Client: The surface this nanobody covers on the molecular chaperone TorD, from Eggerthellaceae, is made of helices and adjoining loops, with acidic side chains set among hydrophobic ones.

The target sequence, possibly one domain of the protein, is: MESKMTAERWMHRASAFELLSLAFLLPSRSLAEAVATGEYAEAAGEAFGLAAPGDERVTTAATHLAAAADGDAEATLHALRREHTRLFVGEKEPPLTPYAGVWRAQQQGQRGLLFVSETSLAIERFMTRCGVAKDLDAGQTNDPVDHIGTMAEFLQFLCLVRAEAVRAPAGAAIGTDDFDTFLAEYFAPYATWLASELGAQTRSDFFKGAALLLAVAAERF

The starting nanobody is: EVQLVESGGGLVQPGGSLRLSCAASGFKLITPAMSWVRQAPGKGLEWIGRIGSSGLKDYNPSLKSLVTISRDNSKNTLYLQMNSLRAEDTATYYCATTTGLFSSDYYFDYWGQGTTVTVSS

A model of the two together, with the target as the first chain:
Amino acid sequence: MESKMTAERWMHRASAFELLSLAFLLPSRSLAEAVATGEYAEAAGEAFGLAAPGDERVTTAATHLAAAADGDAEATLHALRREHTRLFVGEKEPPLTPYAGVWRAQQQGQRGLLFVSETSLAIERFMTRCGVAKDLDAGQTNDPVDHIGTMAEFLQFLCLVRAEAVRAPAGAAIGTDDFDTFLAEYFAPYATWLASELGAQTRSDFFKGAALLLAVAAERF
Amino acid sequence: EVQLVESGGGLVQPGGSLRLSCAASGFKLITPAMSWVRQAPGKGLEWIGRIGSSGLKDYNPSLKSLVTISRDNSKNTLYLQMNSLRAEDTATYYCATTTGLFSSDYYFDYWGQGTTVTVSS
């Protein structure tokens, strides 16, 4: 009884994390098409509205996302990539680091690019214990796993396992507390900061919406 | 046990339309990420598209104008609508579950047995 209702909630969270991952990784053509047509706004309103009922930030985010729907997928792709590059890549260093490990180092008074940090290694070990690792032979890049979009993909995976929509990989050790632990220790503190800074600095209706949704996931999931 | 069963294949005239179904069973809940893949006789596998847990769709650009993927969560069923079929669309069509981790590559945990579509006069 309780697990059926809980499993449905886990599915809505899985959908929400999929949308966050798409928003924070390099914008793809398929994302731009979904944004331009309003399909992204509709999917986000449904997933976050069901995953976090009653949170008015979901309605506000849907309004921003709908304002980004102009029907021109090519123009949308260029606009999304320009803003993503401005915020998360920058010329010498990004205005907003997309890596939790870099953010945590900055909170501790450290400077520079620390792609291999204690935090990033801890995240990688957590993911590996859960049966998830990058497959370089399959063409996956060797980007750090503490990227906000990658952590969102991992949290989606944990939601899907909790919903019994996918099976845990063979040999994986996934407990019922692993979602809460990863969210609280690695995702939420960083995502709360990123959501606030992104909301303050972005010029894009899409990223204004994404910032609100990121805050909802960090605070309500 | 997870099972995927495709249906709706058959013989169709060039220019015709066909809707394929993929019924999932052995899941307590709706499968969130589903793909369609095809294999023409003597050819390799060709990815058609997928529908994610959010309902967003991603298509092979070369097939995008010819196909539409949809899902009925209440029936735990994935659909592939194909229009304006041509002889080169003759293939066995499979549905498959994908994990989509790390955004770049997929491997499929479960495959159906396939349903054959023949486009011929």

Consultant: All structures and binding changes here are computational predictions, with no measurement to confirm them. Numbering runs sequentially along each chain, without an antibody scheme. Each mutant is made from, and compared with, the best design so far, which we call the template.

Client: What does Asp105 to Tyr do in the binder's CDR3?

Consultant: Asp105 only grazes the target's Ala138, Gly139 and Gln140. Predicted affinity stays about the same, so the template stands. The tyrosine rests against target Ala138 and Gln140, and binder Ser104 also meets Gln140, but these added contacts apparently contribute little.

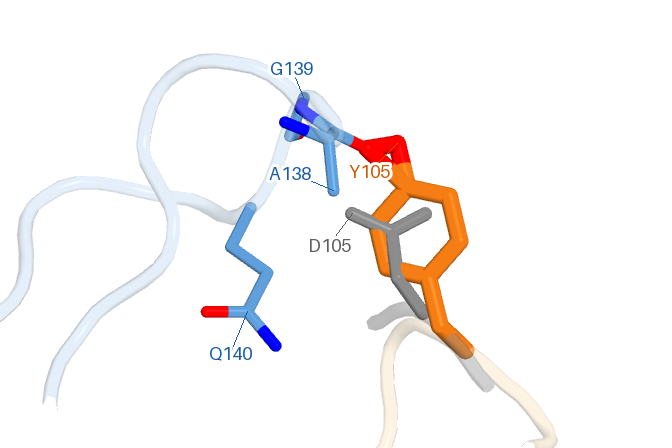
Asp105 to Tyr, with the old side chain in gray, the new one in orange and target Ala138, Gly139 and Gln140 in blue. In every panel, a dashed line is a polar contact in that particular model; the discussion ignores those that don't recur across predictions.

Client: How about Ile30 to Met in CDR1, with Phe102 to Val in CDR3?

Consultant: Ile30 brushes target Met11 and Ala165. Phe102 nestles among target Met127, Val132, Ala133, Lys134, Gln140 and Thr150, and its backbone hydrogen-bonds to Glu153. This mutant is predicted to bind worse. It has no reliable pose; valine may be too small to replace the ring, though either mutation could be responsible.

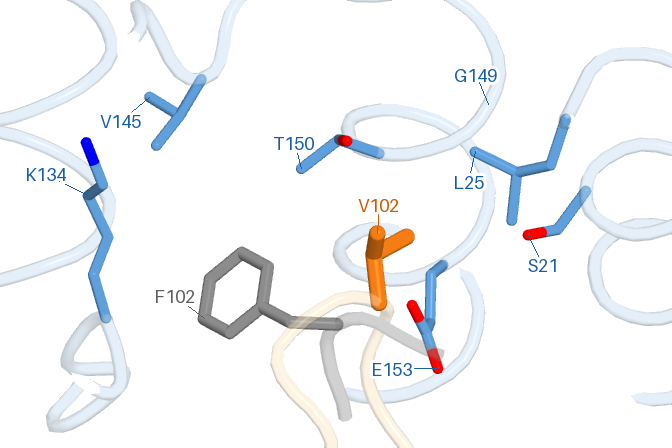
Phe102 to Val, near target Leu25, Lys134, Val145, Thr150 and Glu153.

Client: And Pro32 to Val, in CDR1?

Consultant: Pro32 lies against target Ala165. The mutation is predicted to weaken binding. The new contacts are uncertain, but proline's compact ring restricts the backbone and may hold CDR1 in a shape that suits this target loop.

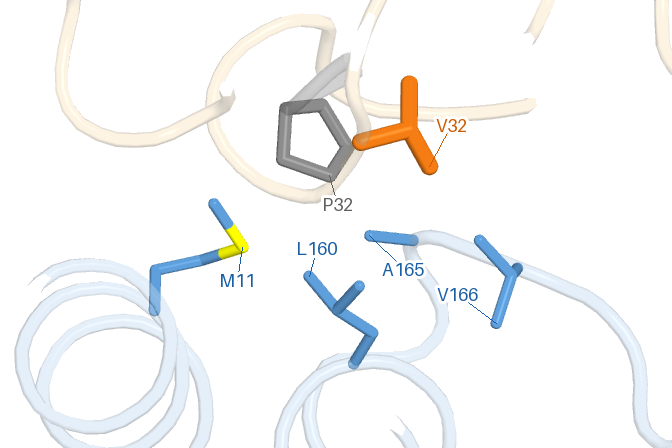
Pro32 to Val, laid onto the template's pose beside target Met11, Leu160, Ala165 and Val166.

Client: What happens with Asp58 to Leu, in CDR2?

Consultant: Asp58 sits against target Ser30, on a helix. Predicted affinity falls. No dependable pose shows why, although leucine would be a poorer partner for a serine hydroxyl because its side chain cannot hydrogen-bond.

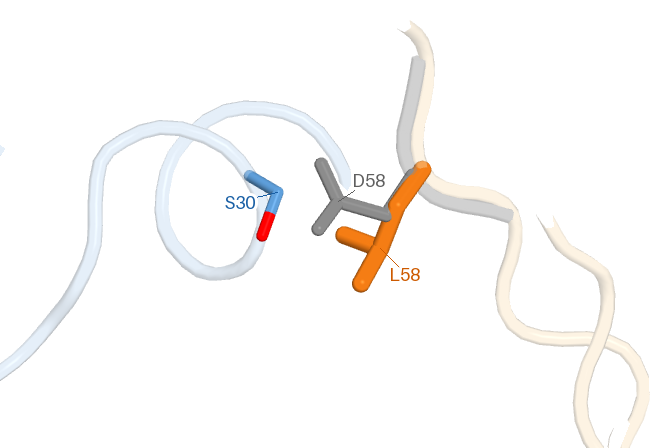
Asp58 to Leu, laid onto the template's pose beside target Ser30.

Client: Staying in CDR2, what about Ser53 to Thr with Ser54 to Gly?

Consultant: Both serines hydrogen-bond to target Glu18 through backbone and side chain. Ser53 also bonds to target Ser15 and Gln156, while Ser54 leans on Ser15 and Leu19. The pair is predicted to be tolerated, with no real gain, so the template stays. Thr53 meets target Ser15, and both backbone bonds to Glu18 survive, suggesting that the side-chain bonds are dispensable. A salt bridge forms between binder Asp109 and target Arg167, while that between binder Lys57 and target Glu39 disappears.

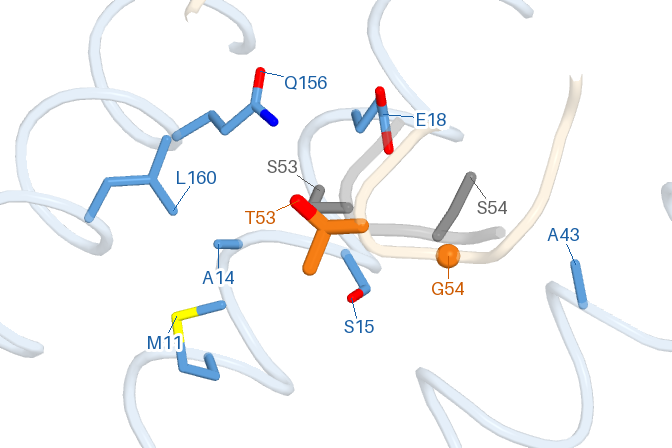
Ser53 to Thr and Ser54 to Gly, near target Ser15, Glu18 and Gln156.

Client: And Ser54 to Thr with Lys57 to Leu?

Consultant: Ser54 touches target Ser15, Glu18 and Leu19, and Lys57, also in CDR2, pairs with target Glu39. The modelled interface deteriorates. There is no trustworthy pose, and the two mutations cannot be separated. Losing the salt bridge is a doubtful explanation, since the previous mutant loses it without net cost.

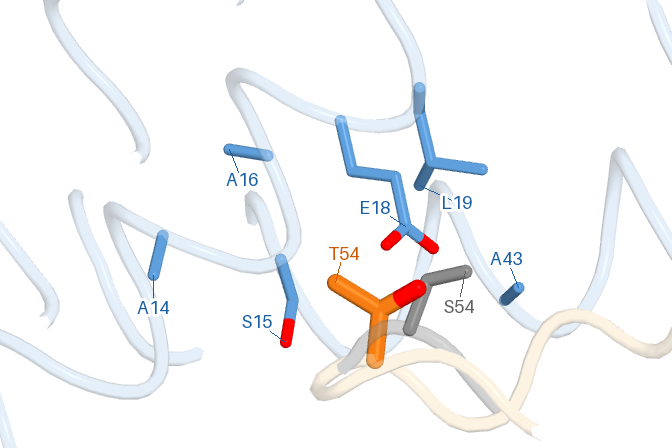
Ser54 to Thr, laid onto the template's pose near target Ser15, Glu18 and Leu19.

Client: In CDR1, how does Phe27 to Leu with Pro32 to Tyr fare?

Consultant: Both original residues face target Ala165, Phe27 lightly and Pro32 closely. The combination is predicted to be damaging. Its geometry is uncertain, but the result fits a preference for proline at position 32, without excluding a cost from Leu27.

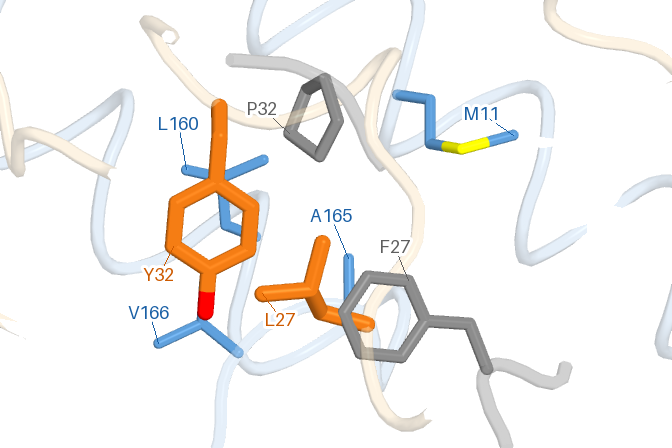
Pro32 to Tyr and Phe27 to Leu, near target Met11, Leu160, Ala165 and Val166.

Client: What about Ser103 to Asp, in CDR3?

Consultant: The backbone of Ser103 hydrogen-bonds to target Glu153. With aspartate, the nanobody is predicted to bind worse. It cannot be placed with confidence, but repulsion between the new carboxylate and that glutamate is a plausible cause.

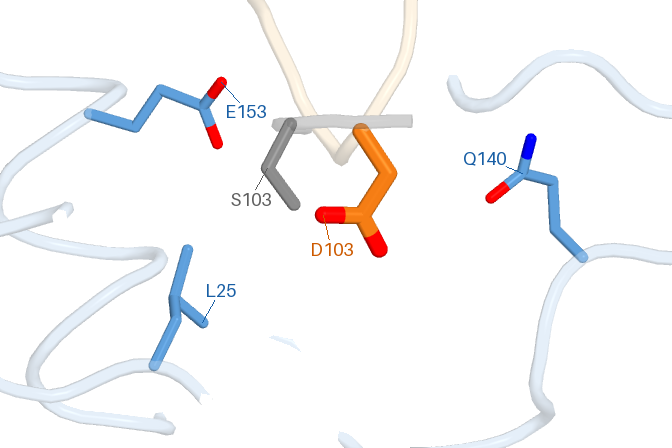
Ser103 to Asp, near target Leu25, Gln140 and Glu153.

Client: What comes of Ser53 to Leu with Ser54 to Thr?

Consultant: These are the CDR2 serines that bond to target Glu18 and between them reach Ser15, Leu19 and Gln156. Predicted affinity rises sharply, and this mutant becomes the template. Leu53 lies across target Met11, Ala14 and Ser15 and retains the backbone bond to Glu18, while Thr54 keeps the contacts of Ser54. Binder Asp109 gains a salt bridge and a backbone hydrogen bond to target Arg167, and binder Lys57 loses its bridge to Glu39. Covering the helix's hydrophobic patch while still satisfying Glu18 probably helps, but the credit belongs to the pair.

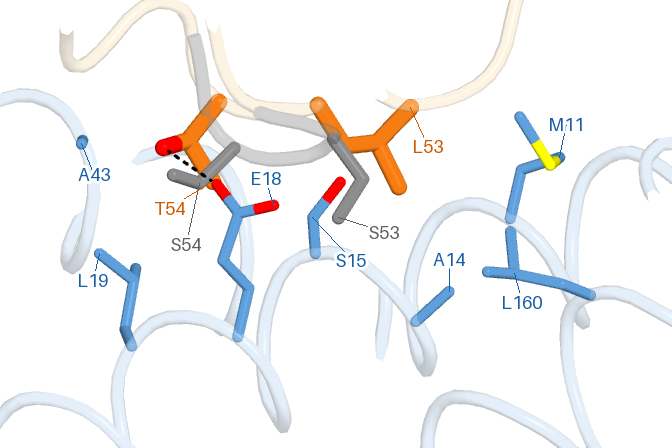
Ser53 to Leu and Ser54 to Thr, near target Met11, Ala14, Ser15, Glu18 and Leu19.

Client: And Leu29 to Ser, in CDR1?

Consultant: Leu29 presses against target Lys4, Ala7, Glu8 and Met11. The mutation is predicted to strengthen binding and joins Leu53 and Thr54 in the template. Ser29 touches only target Ala7, and binder Phe27 now settles onto Ala165. A small polar residue may suit this partly charged stretch and give CDR1 room to seat itself.

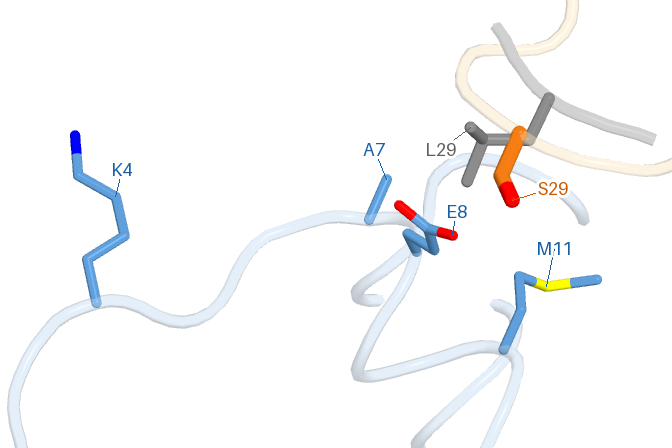
Leu29 to Ser, near target Lys4, Ala7, Glu8 and Met11.

Client: How about Ser103 to Phe with Asp105 to Gly, in CDR3?

Consultant: Ser103 has its backbone bond to target Glu153, and Asp105 makes no lasting contact. The modelled interface is about as good as before, and neither mutation is kept. Phe103 fits among target Met127, Val132, Ala133, Lys134, Val145 and Thr150. Binder Phe102 leaves target Val132, Ala133 and Lys134 and meets Leu25, while binder Leu101 gains a backbone bond to Glu153. One ring seems simply to replace another in the same pocket.

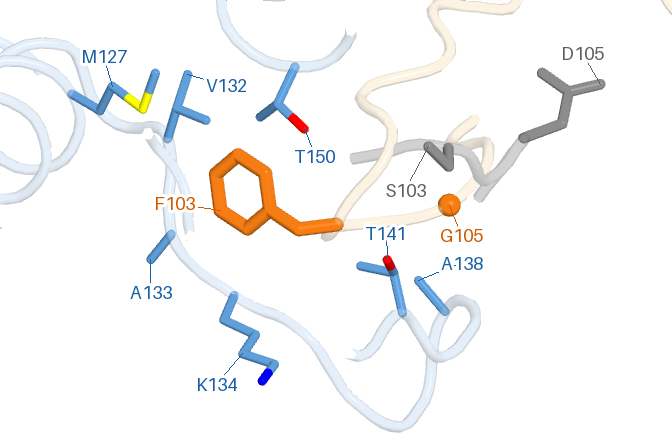
Ser103 to Phe and Asp105 to Gly, with the template laid onto the new pose near target Met127, Val132, Lys134 and Thr150.

Client: What does Ile30 to Gly do?

Consultant: Ile30, in CDR1, just skims target Met11. Predicted affinity is essentially unchanged, so the template keeps isoleucine. Gly30 has similarly faint contact, and binder Ser29 picks up target Glu8. The isoleucine side chain seems to matter little.

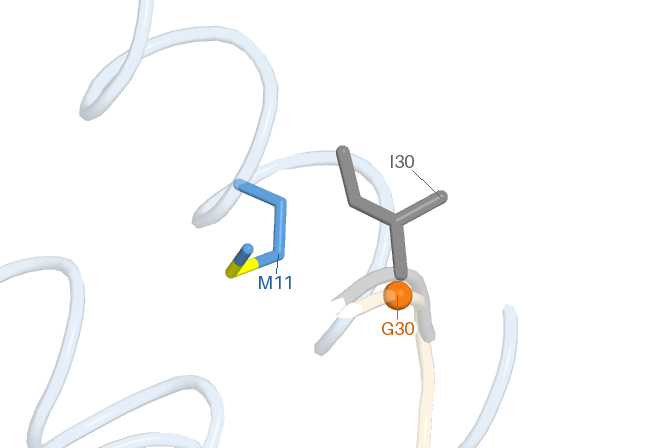
Ile30 to Gly, beside target Met11.

Client: And Pro32 to Met?

Consultant: Pro32 still rests on target Ala165. This mutant is predicted to bind far worse. Methionine keeps that contact, but binder Phe27 loses its own with Ala165. Together with the valine and tyrosine mutants, this suggests that proline shapes CDR1 in a way that merely touching the target cannot replace.

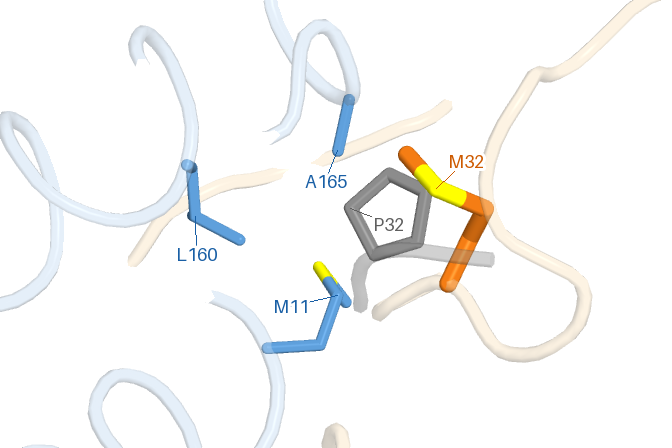
Pro32 to Met, near target Met11, Leu160 and Ala165.

Client: What about Gly100 to Glu, in CDR3?

Consultant: Gly100 makes glancing contact with target Glu153. The modelled interface deteriorates severely. No reliable pose emerges; glutamate might crowd the site, bring negative charge too near Glu153, or prevent a backbone turn that glycine allows.

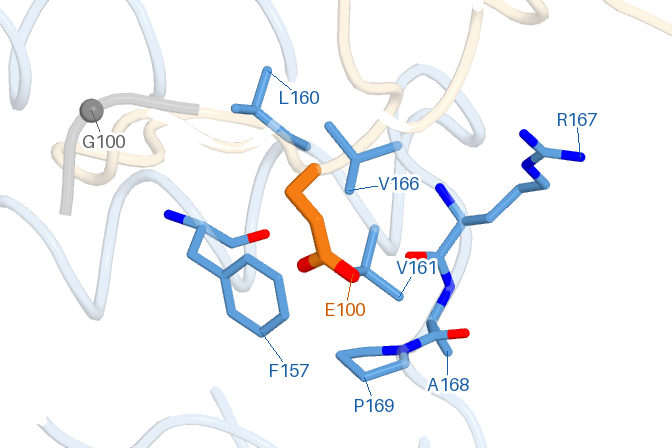
Gly100 to Glu, laid onto the template's pose near target Phe157, Leu160, Val166 and Arg167.

Client: How does Phe102 to Asn fare?

Consultant: In the template, Phe102 sits among target Val132, Ala133, Lys134, Gln140, Val145 and Thr150, its backbone bonded to Glu153. Predicted affinity falls steeply. Asn102 holds no stable contact, and the whole pose shifts: binder Phe27, Leu53 and Leu101 lose target Ala165, Met11 and Val132, respectively. The ring probably anchors the nanobody, which also fits the mutant carrying valine here.

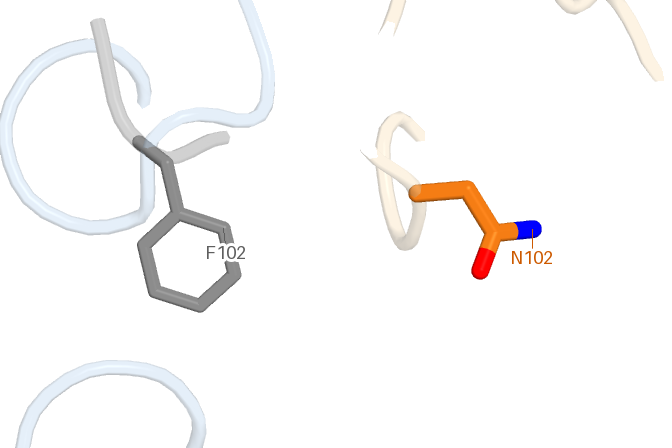
Phe102 to Asn, with the template laid onto the new pose.

Client: Which design comes out best overall?

Consultant: The one carrying Leu29 to Ser, Ser53 to Leu and Ser54 to Thr. It is predicted to bind far better than the start, and its interface is modelled with confidence.

Its sequence is: EVQLVESGGGLVQPGGSLRLSCAASGFKSITPAMSWVRQAPGKGLEWIGRIGLTGLKDYNPSLKSLVTISRDNSKNTLYLQMNSLRAEDTATYYCATTTGLFSSDYYFDYWGQGTTVTVSS

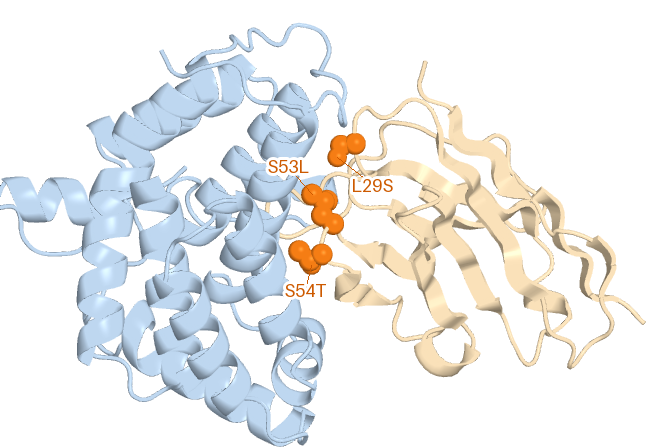
The whole final complex, with the target in pale blue, the binder in pale orange and the side chains that differ from the start as orange spheres.

Client: So what does this target want from a binder?

Consultant: In CDR3, the predictions favor an aromatic ring at position 102, in the pocket around target Val132 and Thr150, with Leu101 against target Phe157 and backbone bonds to Glu153. In CDR2, they favor hydrophobic Leu53 over target Met11 and Ala14, paired with Thr54 bonding to Glu18, and polar Asp58 beside target Ser30. In CDR1, they favor proline at 32 and a small polar residue at 29. Binder Lys28, Lys64 and Asp109 form modelled salt bridges with target Glu164, Glu33 and Arg167, though no mutant replaces them.

Binder positions 30 and 105 look permissive. The predictions argue against shrinking Phe102, replacing Pro32, putting leucine at 58, or placing acidic side chains at 100 or 103, near the target's Glu153.